Target, a CdiI immunity protein domain-containing protein from Neisseria: MKKDFIVYGQEQRDIVAGGISAVAAVLLEGSEESKRSLLFCLDYYLDPYYGCLHPDSDGIFILLQQCFLTEPSSEVRADIMQLLSDYCDCPLDVLRRYLPDVPKEWREDVLRLLAEP

Starting nanobody binder, numbered sequentially along the chain: QVQLVESGGGVVQPGRSLRLSCAASGFIVITFYDGWYRQAPGKQRELVASIVVLLGRINYADSVKGRFTISRDNSKNTMYLQMNSLKPEDTAVYYCATEALTTYKLEDYWGQGTQVTVSS

Backbone model:
């Protein structure tokens, strides 16, 4: 049975504290497990409720859209989509521009996200 | 500060080749798009070739298909335009452009241009 329990700790918090470049290095080149742990960590730092909104959050939402387009893992794509759906109030310009390049199995979900006000 | 510098322009006879280079300097988190544009005197700037970098999607203007090839060397953060079978109508100032994330938003950056002249 594949493990569904994703955890993060000080390593992920240190990556987030390193800024958008450190986050990008993991999300573009990291292992599936590393990406998922970092995305779980970002759930805290992209939620304005906690008062710890990351200073690079706008850039991170842009990065997440790009990573979604190129990510081979459907589980990592789902984690990214959840963050964008939950927290992004930006116009999602990258996904809108490259909609024809969205994998077919994800197009309905992306269209629904783009239709949000 | 991101800066783009073109090189490789010049004067050549019809049928010859040139290779343009565009070196990017400065801090870039991720490059979304690279492109070559050209502007002949009295005309609007037009897209010649482009690459959506992470997707590997390449597009060419109809007037240059089969003659021009865009490419990129990620290790040097440099893009190229190989121009073969040059014609007088290819005479223009060639500009490289990139769309990149450097801070909190995507921005476009442009080079200063390099002259290509194809004449007898």
């Amino acid at each position: 049975m594949k493990k569904d329990f994703i955890v993060y700790g000080q390593e992920q918090r240190d990556i987030v504290a390193g800024g958008i470049s450190a986050v990008a290095a993991v999300l573009l080149e990291g292992s599936e497990e590393s990406k998922r742990s970092l995305l779980f960590c970002l759930d805290y730092y992209l939620d304005p409720y906690y008062g710890c909104l990351h200073p690079d959050s706008d850039g991170i939402f842009i990065l997440l859209q790009q990573c979604f387009l190129t990510e081979p893992s459907s589980e990592v794509r789902a984690d990214i989509m959840q963050l964008l759906s939950d927290y992004c109030d930006c116009p999602l310009d990258v996904l809108r521009r490259y909609l024809p390049d969205v994998p077919k199995e994800w197009r309905e979900d992306v269209l629904r996200l783009l239709a949000e006000p | 500060q991101v800066q783009l510098v073109e090189s490789g322009g010049g004067v050549v006879q019809p049928g010859r080749s040139l290779r343009l280079s565009c070196a990017a300097s400065g801090f870039i988190v991720i490059t979304f798009y690279d492109g070559w544009y050209r502007q002949a005197p009295g005309k609007q700037r037009e897209l010649v070739a482009s690459i959506v970098v992470l997707l590997g999607r390449i597009n060419y203007a109809d007037s240059v298909k089969g003659r021009f090839t865009i490419s990129r060397d990620n290790s040097k953060n440099t893009m190229y335009l190989q121009m073969n079978s040059l014609k007088p109508e290819d005479t223009a100032v060639y500009y490289c452009a990139t769309e990149a994330l450097t801070t909190y938003k995507l921005e476009d950056y442009w080079g200063q241009g390099t002259q290509v002249t194809v004449s007898s």

All structures and mutation effects come from comparing computationally predicted complexes, not from measurements.

## Mutant 1: F32H and L55R

Binder F32, in CDR1, lies against target I62, Q66 and V94, while L55, in CDR2, meets target Y98 and D101. According to the model, F32H with L55R sharply decreases binding, and the starting design remains the template. No reliable binding pose emerges. Polar replacements may disrupt hydrophobic packing at either site.

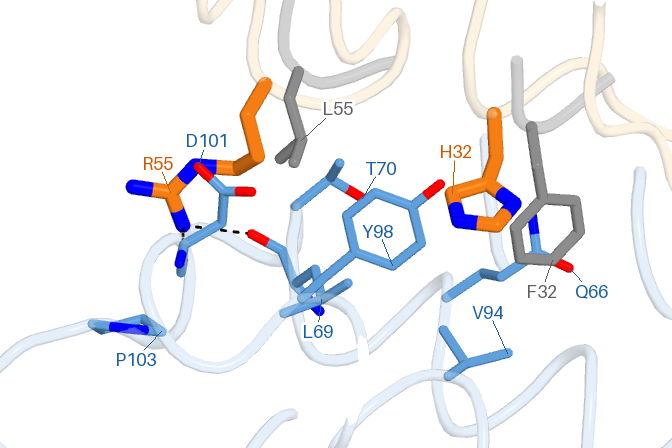
F32H and L55R, with old side chains in gray, new ones in orange and target residues, including Q66, V94, Y98 and D101, in blue. The close-ups each come from a single predicted structure, whose polar contacts are dashed; a bond that most other predictions lack is treated as absent in the text.

## Mutant 2: L54A and T103S

Binder L54 contacts target Q66 and T70, and T103, in CDR3, grazes target I20 and G59. L54A with T103S strengthens the predicted association, and this mutant becomes the template. A54 keeps the Q66 contact and S103 stays peripheral. Elsewhere, binder L101 gains target G59 and binder L55 loses target Y98. These shifts do not clearly explain the gain.

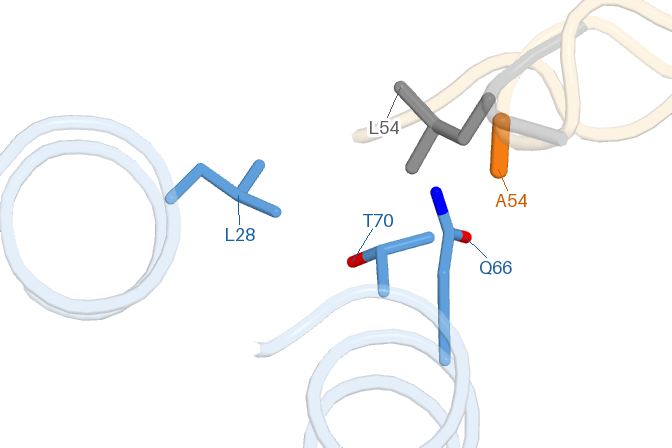
L54A beside target L28, Q66 and T70.

## Mutant 3: L101K

Binder L101 rests on target G59 and I62. Modeling suggests that L101K costs the binder much of its affinity, so it is dropped. The complex is no longer confidently predicted, possibly because this helical surface suits a compact hydrophobic residue better than a long, charged one.

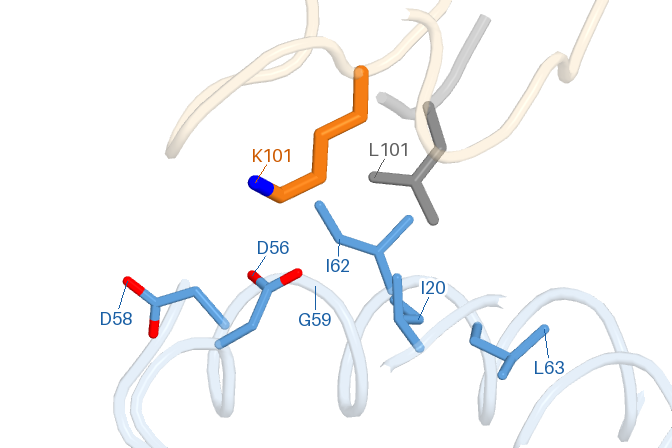
L101K near target D58, G59, I62 and L63.

## Mutant 4: F32L and A54L

Binder F32 contacts target Q66 and V94, and A54 also meets Q66. F32L with A54L makes predicted binding about the same, and the template stands. Both leucines touch Q66, position 32 loses V94, and binder L55 regains target Y98. Leucine seems tolerated at both sites, although opposing effects could cancel.

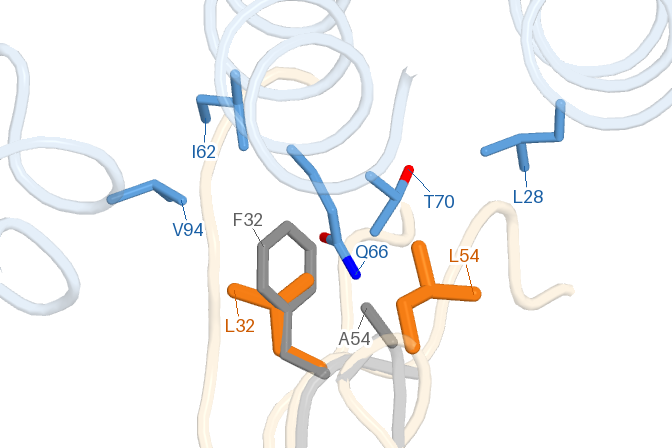
F32L and A54L with target Q66, T70 and V94.

## Mutant 5: E99K

Binder E99, in CDR3, forms a salt bridge with target R97. In the model, E99K greatly decreases binding, so glutamate stays. The mutant has no dependable pose, probably because the charge reversal turns attraction to the arginine into repulsion.

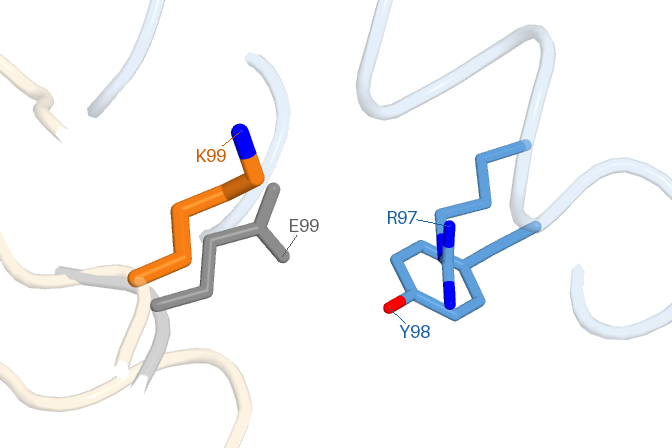
E99K beside target R97 and Y98.

## Mutant 6: V29I and R57Y

Binder V29 touches target I20, and binder R57 forms a salt bridge with target D101. Relative to the template, V29I with R57Y weakens the modeled association and is not kept. I29 still meets I20, Y57 lies against D101 without pairing charges, and binder L101 loses target G59. The missing salt bridge is a plausible cause, but neither mutation is isolated.

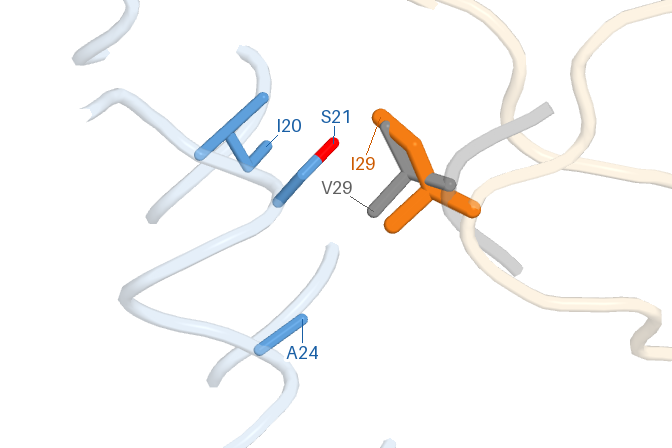
V29I near target I20, S21 and A24.

## Mutant 7: I30M and K105M

Binder I30 sits against target L28 and Q66, while K105 only brushes target I62. With I30M and K105M, the binder is expected to lose affinity, and the template is unchanged. M30 adds target L63, M105 remains marginal, and binder L101 loses target G59. A more flexible side chain at 30 or the lost charge at 105 could be responsible.

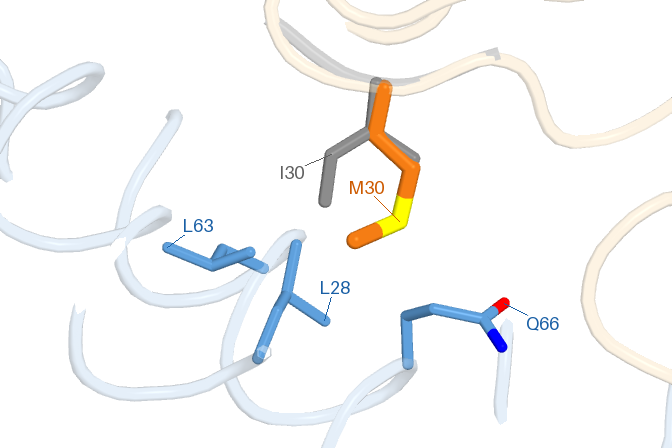
I30M among target L28, L63 and Q66.

## Mutant 8: Y104F

Binder Y104 makes only glancing contact with target D58, G59 and I62. Y104F makes essentially no difference to computed binding and is not adopted. Phenylalanine skims the same residues, suggesting that the tyrosine hydroxyl contributes little in this template.

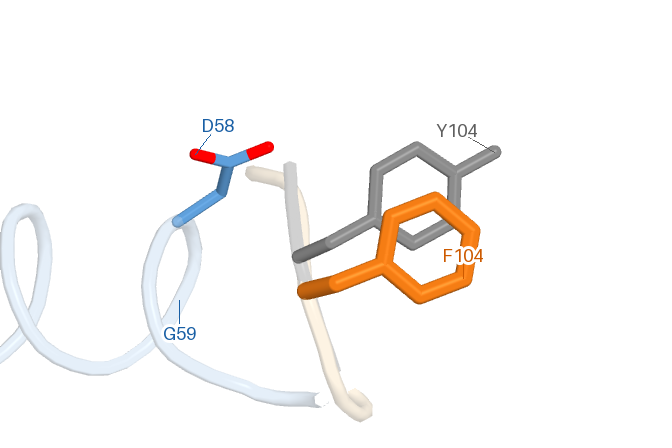
Y104F beside target D58 and G59.

## Mutant 9: L101W

L101W replaces the binder leucine that covers target G59 and I62. The model predicts a large decrease in binding, and leucine is retained. The binder cannot be placed with confidence. Since tryptophan and lysine both fare poorly, shape probably matters here as well as hydrophobicity.

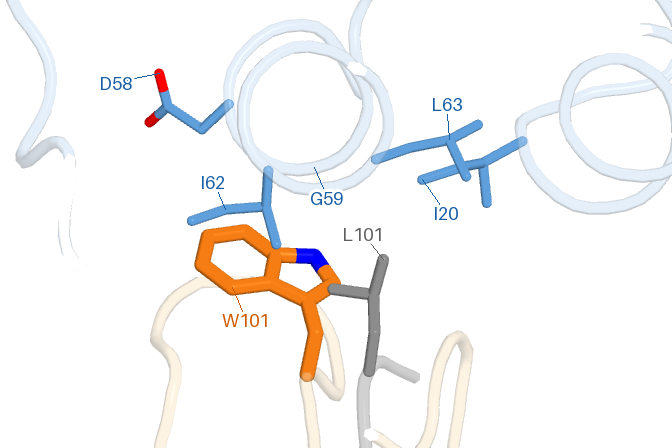
L101W near target I20, G59, I62 and L63.

## Mutant 10: A54V

Binder A54 contacts target Q66. A54V does not appreciably alter the predicted association, so alanine stays. Valine keeps that contact, and binder L55 recovers target Y98. Position 54 appears to accept aliphatic side chains of different sizes.

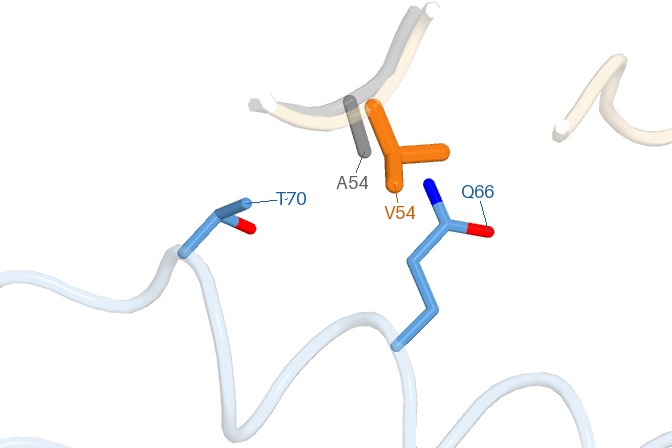
A54V beside target Q66 and T70.

## Mutant 11: V29I and L101F

Binder V29 meets target I20, and L101 meets target G59 and I62. Modeling indicates a severe loss of affinity upon V29I with L101F, and both are discarded. No credible pose is found. L101F is the likelier cause, given the other substitutions at 101, although V29I may contribute.

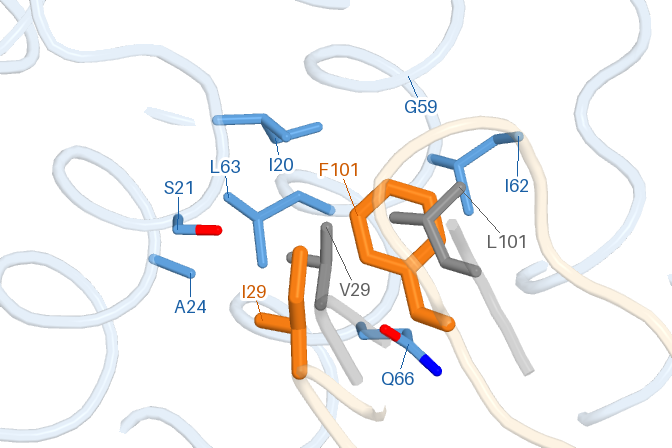
V29I and L101F with target I20, S21, G59 and I62.

## Mutant 12: F32N and K105Y

Binder F32 lies against target Q66 and V94, and K105 grazes target I62. F32N with K105Y makes predicted binding far weaker, leaving the template in place. The pose is too uncertain to assign contacts. As in mutant 1, a polar residue at 32 may spoil hydrophobic packing, but a second mutation confounds both cases.

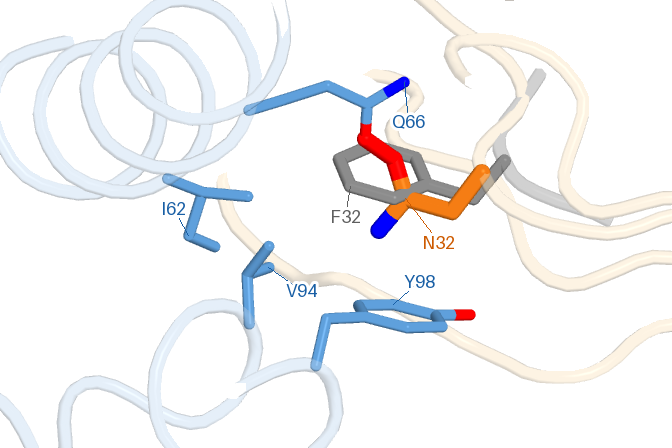
F32N among target I62, Q66, V94 and Y98.

## Mutant 13: Y104N

The ring of binder Y104 only skims target D58, G59 and I62. According to the model, Y104N increases binding, and it joins the template. N104 hydrogen-bonds to the backbone of target P55, D58 and G59 and nestles against D56 and D58. The short amide apparently reaches backbone groups at this loop-to-helix junction that neither aromatic side chain engages.

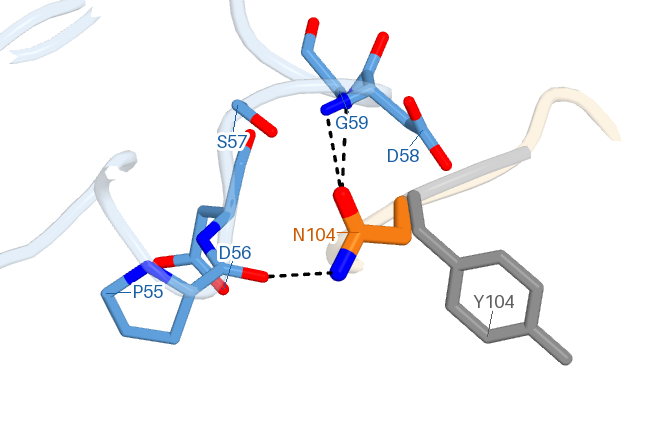
Y104N beside target P55, D56, S57, D58 and G59.

## Mutant 14: I30L

Binder I30 now contacts target L63 and Q66. Relative to the new template, I30L barely alters the computed association and is not kept. L30 holds only Q66, and binder L101 loses target G59. A hydrophobic residue of equal size seems adequate, and losing the G59 contact need not be costly.

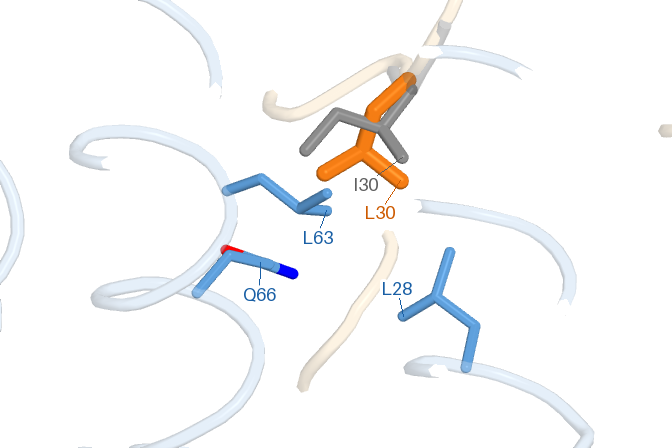
I30L near target L28, L63 and Q66.

## Mutant 15: N104Y and L106M

Binder N104 hydrogen-bonds to the target backbone, and L106 rests on target I62. Upon N104Y with L106M, the binder loses predicted affinity, so the template stands. Y104 returns to glancing contact, and M106 shifts to target V94. Loss of the hydrogen bonds probably explains the result, mirroring mutant 13, while the effect of L106M is unresolved.

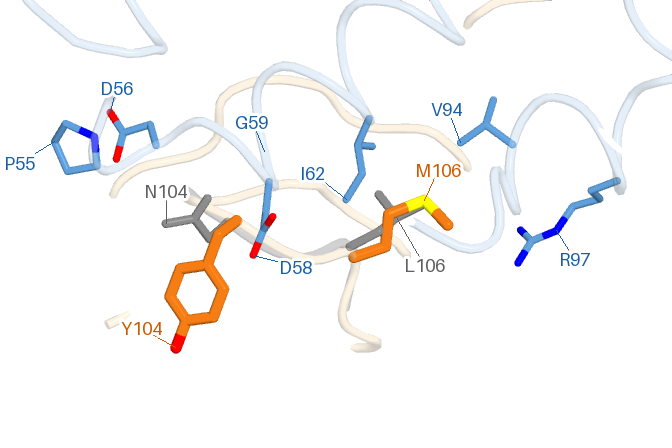
N104Y and L106M with target P55, D58, G59, I62 and V94.

## Mutant 16: S103T

Binder S103 lightly touches target I20, D56 and G59. S103T makes modeled binding about the same, and serine stays. Threonine is similarly peripheral, so either small hydroxyl residue seems to serve.

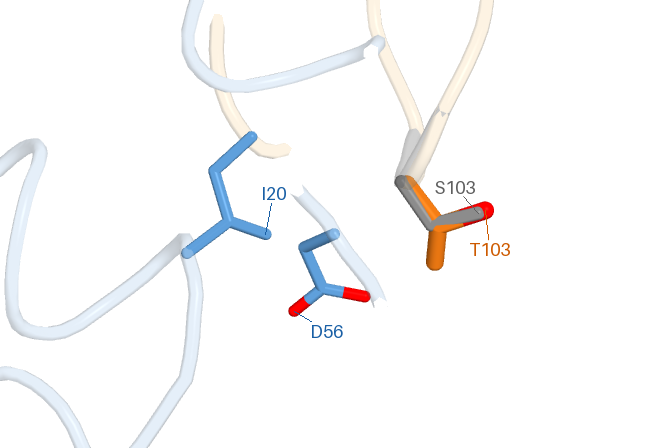
S103T near target I20 and D56.

## Mutant 17: F32L and Y33Q

Binder F32 contacts target Q66, V94 and Y98, whereas its neighbor Y33 has no consistent target contact. The model predicts that F32L with Y33Q increases binding, and both are kept. L32 retains only V94, and Q33 brushes target R97 and Y98, so the contacts do not explain the gain. The neutral result for F32L in mutant 4 hints at a role for Y33Q, but no mutant isolates either mutation.

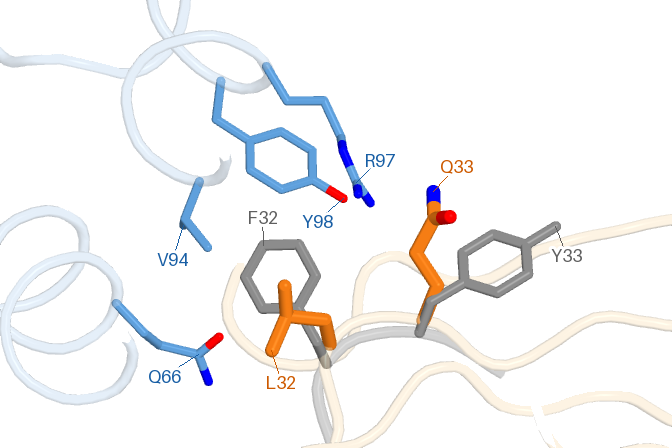
F32L and Y33Q with target Q66, V94, R97 and Y98.

## Final design and target preferences

The best design is mutant 17, which carries F32L, Y33Q, L54A, T103S and Y104N: QVQLVESGGGVVQPGRSLRLSCAASGFIVITLQDGWYRQAPGKQRELVASIVVALGRINYADSVKGRFTISRDNSKNTMYLQMNSLKPEDTAVYYCATEALTSNKLEDYWGQGTQVTVSS

It is predicted to bind far better than the starting design, with a confidently modeled interface.

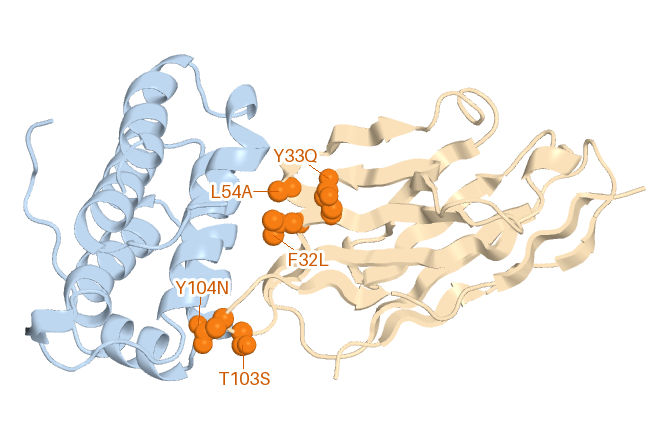
The final complex, with the target in pale blue, the binder in pale orange and side chains that differ from the start as orange spheres.

The predictions favor hydrophobic packing on the target's helices, supported by specific polar contacts. The clearest evidence lies in binder CDR3: an acidic residue at 99 to pair with target R97, leucine at 101 against target G59 and I62, and asparagine at 104 to hydrogen-bond with the backbone of target P55, D58 and G59.

Paired mutations suggest, less firmly, keeping binder 32 hydrophobic against target V94, with glutamine beside it at 33, and preserving L55 against target Y98 and the R57 salt bridge to target D101. Binder F27, V29, I30 and L106 complete the packing, on target S21, I20, L63 and I62 respectively. Binder positions 30, 54 and 103 tolerate some conservative exchanges.

The predictions most clearly disfavor a positive charge at binder 99 and lysine or a bulky aromatic at 101. Aromatic residues at 104 forgo the backbone hydrogen bonds, and polar residues at 32 are probably also best avoided.